Designing a minibinder against the pleiotropic regulator of exopolysaccharide synthesis

The target is the pleiotropic regulator of exopolysaccharide synthesis: MLNLMTLLGELAQLLHIKASDLQEEHPHLSLYKQLNKTNKKKVDELTHDLLMKQKVVPLFSVHVLDNVALSAGQGNGFWDEYETKEVFTDKEYLYDVATWIDGHSMEPVYQDGEVALIREGGFDYNGAVYAIAWNEQVYIKKVYLEKNGYRLVSINDSYSDKFAPVEDNPKIVGKIVGNFMPIEQ

The starting binder is: DNDGRLVAFATLIDPDSGDTATVDVFADGSYIVIVFDKNGNVIEEWSDRVEVDEKTRDPKYLVVKVLNAVKDRLRKQGKKFFSPSAYVIPPNQ

Every structure and binding effect described here is inferred by computation, not observed in an experiment.

1. Q: What happens with K to I at position 71, in the binder's helix, and F to Y at position 82, in its fifth strand? A: The modelled interaction gets weaker, so the starting design remains the parent. There, binder K71 forms a salt bridge with target E86, and binder F82 rests against target H63. The mutant cannot be placed reliably on the target. Losing the charge pair is a plausible cost, but the added hydroxyl may also matter.

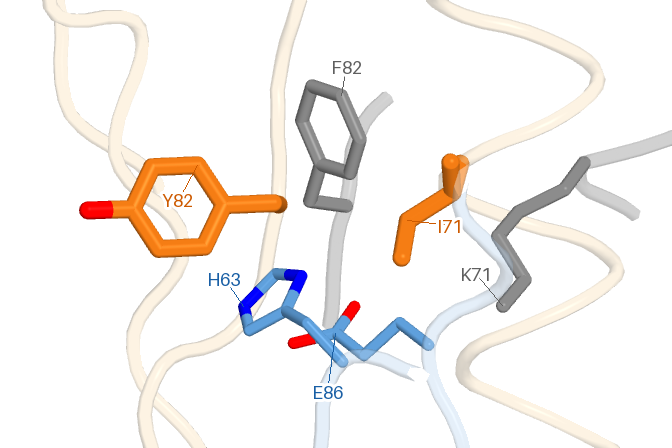
K to I at position 71 and F to Y at position 82, with old side chains gray, new ones orange, and target H63 and E86 blue. Throughout, dashed lines are the polar contacts of just the one model drawn; the text goes by what most predictions agree on, which may be fewer bonds.

2. Q: How does the helix take V to A at position 64 with K to R at position 65? A: The calculation disfavors the pair. Binder V64 lies against target F88 and I183, and binder K65 against target Q185. The new contacts are uncertain. Alanine may be too short to cover both hydrophobic residues, although its effect cannot be separated from arginine's.

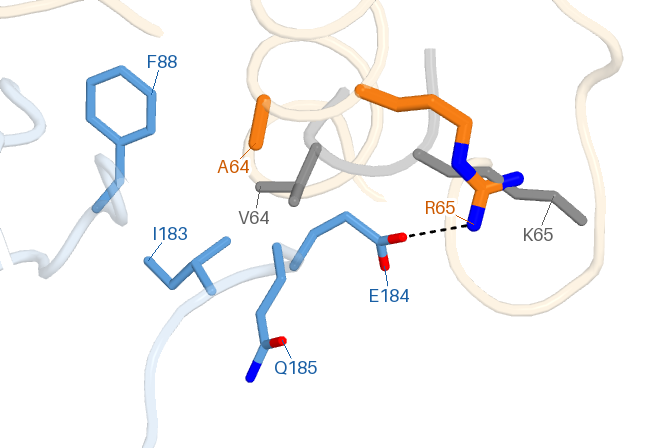
V to A at position 64 and K to R at position 65, with target F88, I183, E184 and Q185.

3. Q: What about V to F at position 64 alone? A: This is a predicted loss, with no dependable binding geometry. A phenyl ring offers more hydrophobic surface than valine, but it may not fit the space beside target F88 and I183.

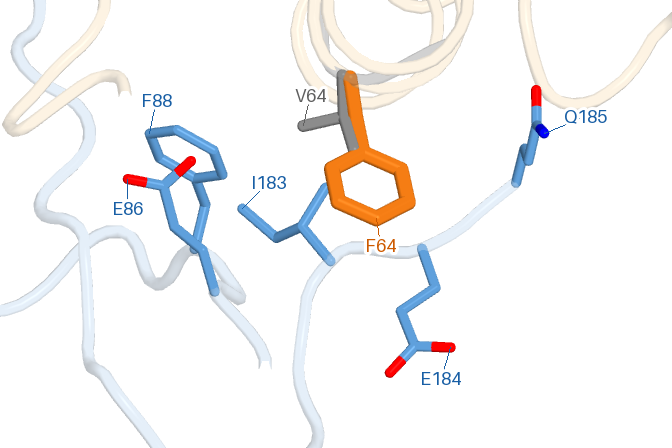
V to F at position 64, overlaid on the parent's pose, with target residues including F88 and I183.

4. Q: Staying in the helix, what follows from K to F at position 60 and N to S at position 68? A: The modelled interaction weakens. Binder K60 lies against target L59 and I183, while binder N68 only grazes target Q185. Lysine's flexible carbon chain may suit that surface better than a rigid ring, but with two substitutions and an uncertain pose, the cause stays open.

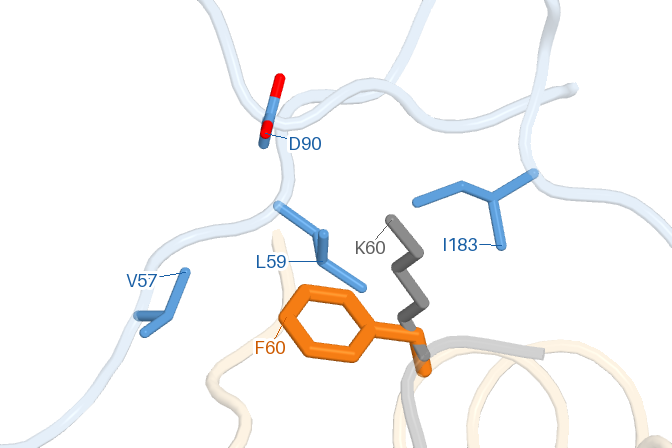
K to F at position 60, with target V57, L59, D90 and I183.

5. Q: What does L to D at position 67, also in the helix, do? A: The predicted interaction is about the same, and the parent is kept. Binder L67 touches target F88, whereas the aspartate cannot be located with confidence. A charge would ordinarily be a poor replacement for leucine against an aromatic ring, so the contacts do not explain this tolerance.

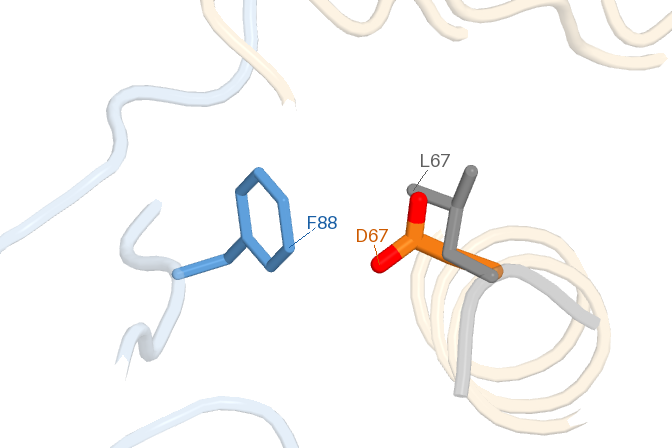
L to D at position 67, with target F88.

6. Q: Suppose K to P at position 60 comes with L to F at position 67? A: The mutant is disfavored by the calculation, and its placement is unclear. The original side chains meet target L59, I183 and F88. Proline lacks lysine's reach and can distort a helix, while phenylalanine could crowd target F88; either might contribute.

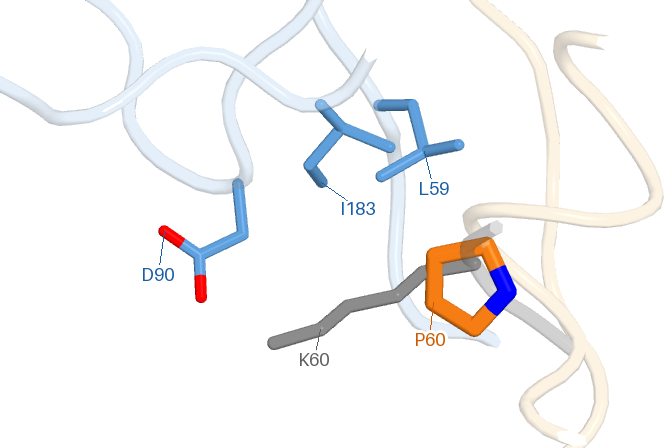
K to P at position 60, with target L59, D90 and I183.

7. Q: And K to E at position 60 by itself? A: A predicted loss follows. No trustworthy pose shows where glutamate goes, but it has less carbon chain to lay against target L59 and I183. Its negative charge may also be unwelcome near target D90.

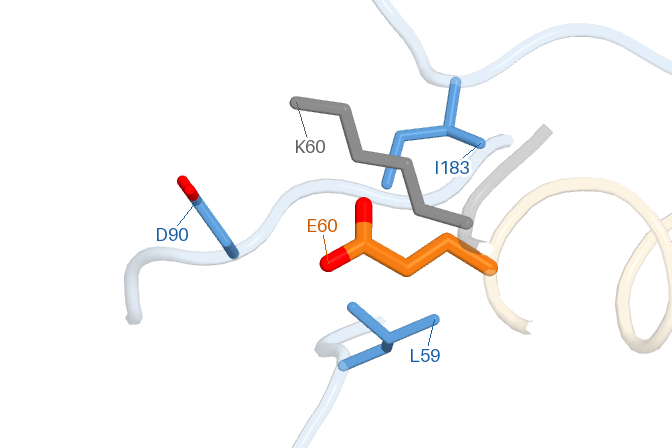
K to E at position 60, with target L59, D90 and I183.

8. Q: How do K to N at position 65 and L to S at position 67 fare? A: Together they weaken the modelled interaction. These shorter, polar side chains may fall short of target Q185 and F88, respectively, though the new arrangement is unresolved. Since aspartate is tolerated at position 67, losing leucine is not a sufficient explanation.

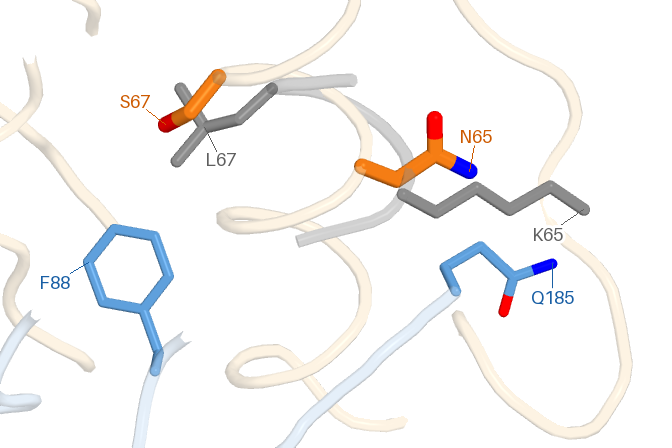
K to N at position 65 and L to S at position 67, with target F88 and Q185.

9. Q: Turning to the fifth strand, what comes of S to A at position 83? A: The modelled interaction gets stronger, and this mutant becomes the parent. Like serine, alanine makes backbone hydrogen bonds to target S61 and E86 and sits against target F88. Elsewhere, binder A86 loses its packing against target L59. No new contact accounts for the gain, but a methyl group may suit the aromatic neighbor better than a hydroxyl that needs a polar partner.

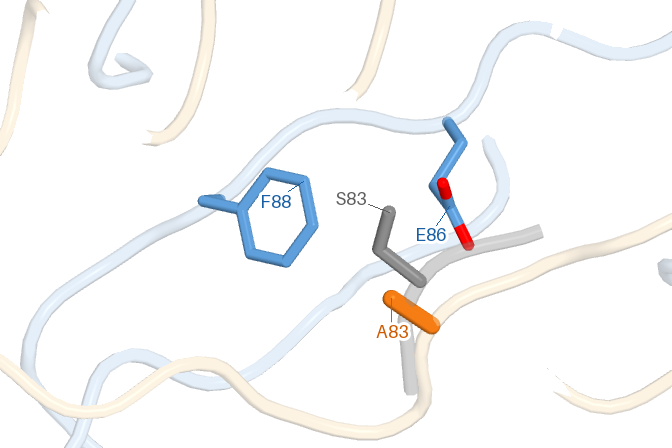
S to A at position 83, with target E86 and F88.

10. Q: What of Y to F at position 61, in the helix, with A to V at position 83? A: The calculation favors the pair, and both are carried forward. Binder F61 keeps tyrosine's contact with target I183. Binder V83 retains alanine's interactions and adds packing against target E86.

Elsewhere, binder K60 gains a salt bridge with target D90, and binder F9 reaches target K53. Binder L67 eases away from target F88, and binder P84 loses its hydrogen bonding to target S61. A more hydrophobic face may help, but neither substitution can be credited alone.

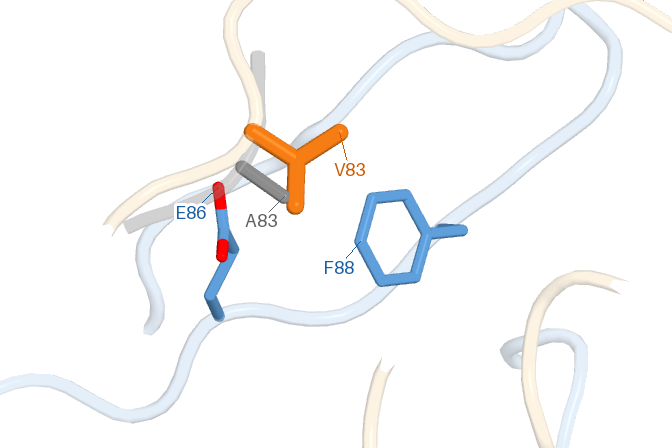
A to V at position 83, with target E86 and F88.

11. Q: What is the effect of K to Q at position 65? A: The calculation finds little difference, so the parent stays. Glutamine contacts target Q185 as lysine does, while the binder shifts and its F9 leaves target K53. A positive charge seems unnecessary for this contact.

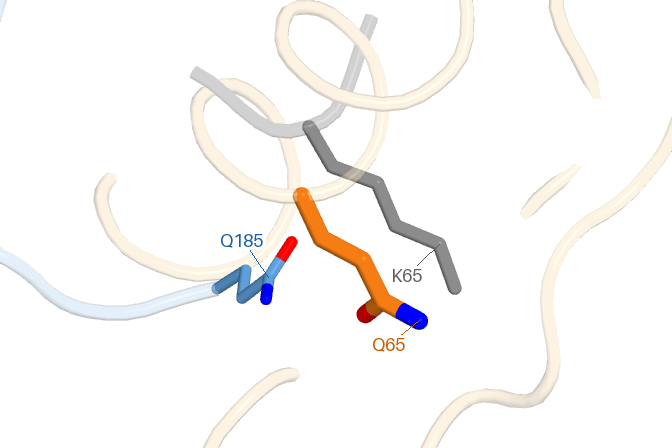
K to Q at position 65, with target Q185.

12. Q: How does the fifth strand respond to A to H at position 86? A: The predicted loss is large. Binder A86 pairs with target L59 through a hydrogen bond between their backbones, and the mutant has no reliable pose. Histidine has the same backbone groups, so its bulk probably hinders the close approach that this pairing needs.

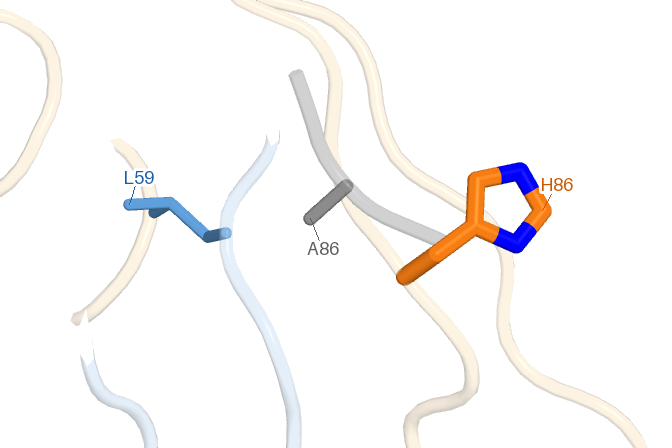
A to H at position 86, overlaid on the parent's pose, with target L59.

13. Q: What about L to A at position 67 with A to F at position 86? A: The modelled interaction becomes far weaker, and the new contacts cannot be assigned. Binder L67 only brushes target F88 in this parent. Suspicion therefore falls on a ring crowding the backbone pairing with target L59, although the pair does not isolate it.

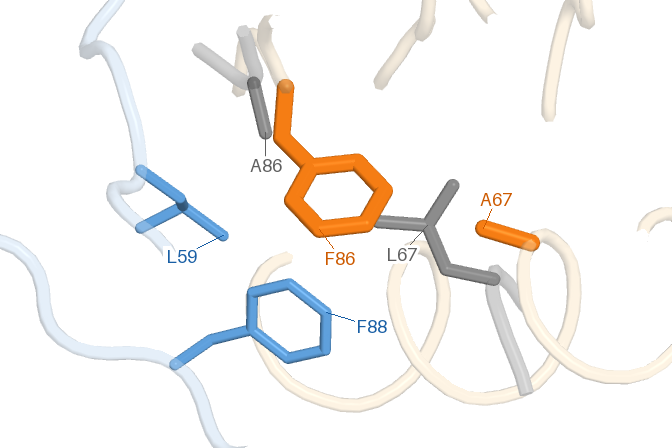
L to A at position 67 and A to F at position 86, with target L59 and F88.

14. Q: Where do V to E at position 64 and A to M at position 86 lead? A: They are strongly disfavored by the calculation, with no convincing placement. Glutamate brings a charge to the position facing target F88 and I183, and methionine adds bulk where the backbone meets target L59. Either could be costly.

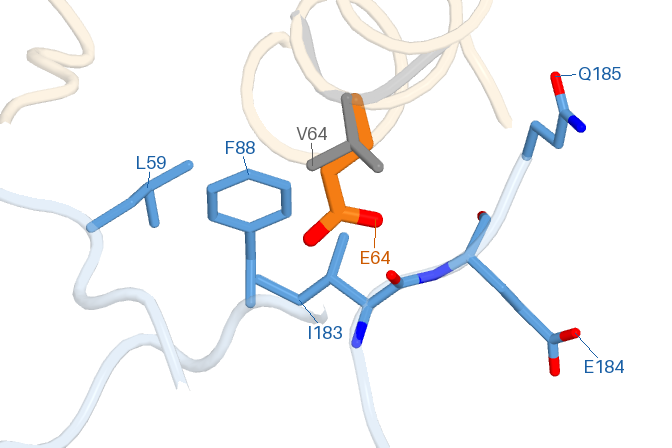
V to E at position 64, overlaid on the parent's pose, with target residues including L59, F88 and I183.

15. Q: What results from V to A at position 83 and P to E at position 84? A: There is a predicted gain, making this the parent. Binder A83 keeps the backbone hydrogen bond to target E86 and the contact with target F88, but gives up valine's bond to target S61 and packing against target E86. Neither proline nor glutamate at position 84 holds a steady target contact.

Meanwhile, binder L67 settles back against target F88, and binder K55 hydrogen bonds to the backbone of target E184. Removing proline may let the strand relax, though the two substitutions are not separated here.

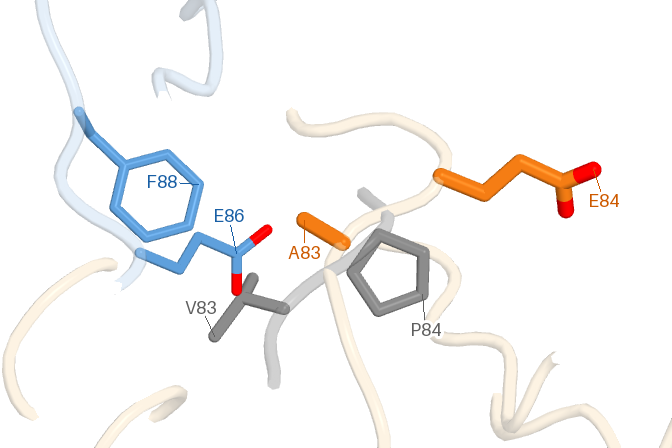
V to A at position 83 and P to E at position 84, with target E86 and F88.

16. Q: In the loop after that strand, what does P to V at position 90 do? A: The modelled interaction is essentially unchanged, and the parent is retained. Valine keeps proline's contact with target V57 and, in a shifted pose, adds packing and a backbone hydrogen bond with target K55. Valine has the backbone NH that proline lacks, yet the extra contacts bring no clear predicted benefit.

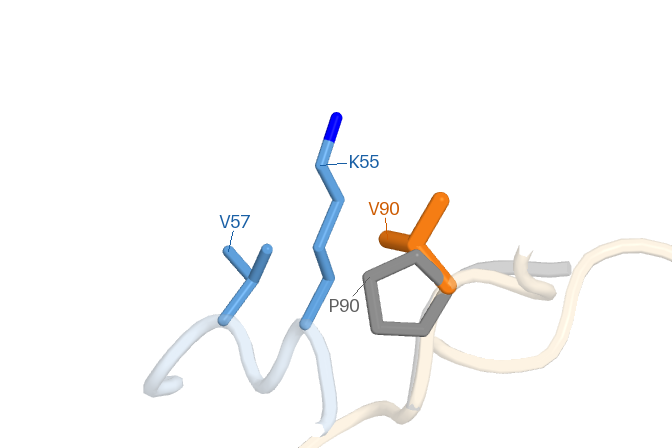
P to V at position 90, with the parent overlaid on the mutant's pose, and target K55 and V57.

The best design is mutant 15, whose modelled interaction is far stronger than the starting binder's. It carries Y to F at position 61, S to A at position 83 and P to E at position 84.

Its sequence is: DNDGRLVAFATLIDPDSGDTATVDVFADGSYIVIVFDKNGNVIEEWSDRVEVDEKTRDPKFLVVKVLNAVKDRLRKQGKKFFAESAYVIPPNQ

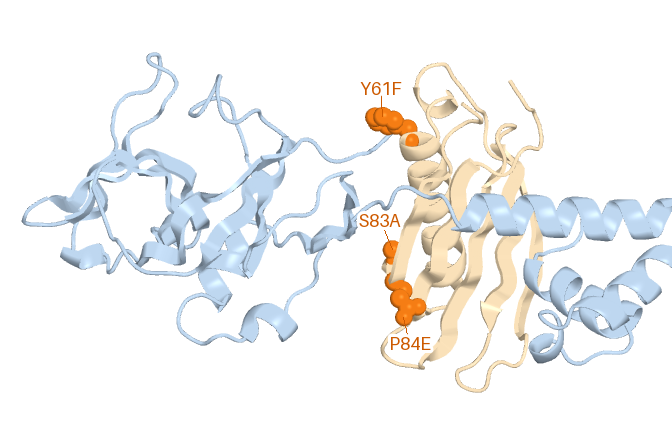
The whole final complex, with the target pale blue, the binder pale orange, and side chains that differ from the start as orange spheres.

What does this target want from a binder? The predictions favor a strand that lies close against it, with binder A86 and V88 bonding to the backbones of target L59 and V57. Alanine is preferred at binder position 86, and a small nonpolar side chain suits position 83, against target F88. Glutamate at position 84 accompanies a predicted gain without a steady contact of its own.

Along the helix, the favored design covers target F88 and I183 with hydrophobic F61, V64 and L67, although position 67 tolerates aspartate in the starting design. Positive charges flank this patch: binder K60 pairs with target D90, binder K71 with target E86, and binder R75 and loop residue K80 with target E83. Binder positions 65 and 90 allow some variation.

The calculations argue against replacing binder K60 or changing the size or charge of V64. Above all, they argue against bulk at position 86, where every mutant with a larger side chain shows a large predicted loss.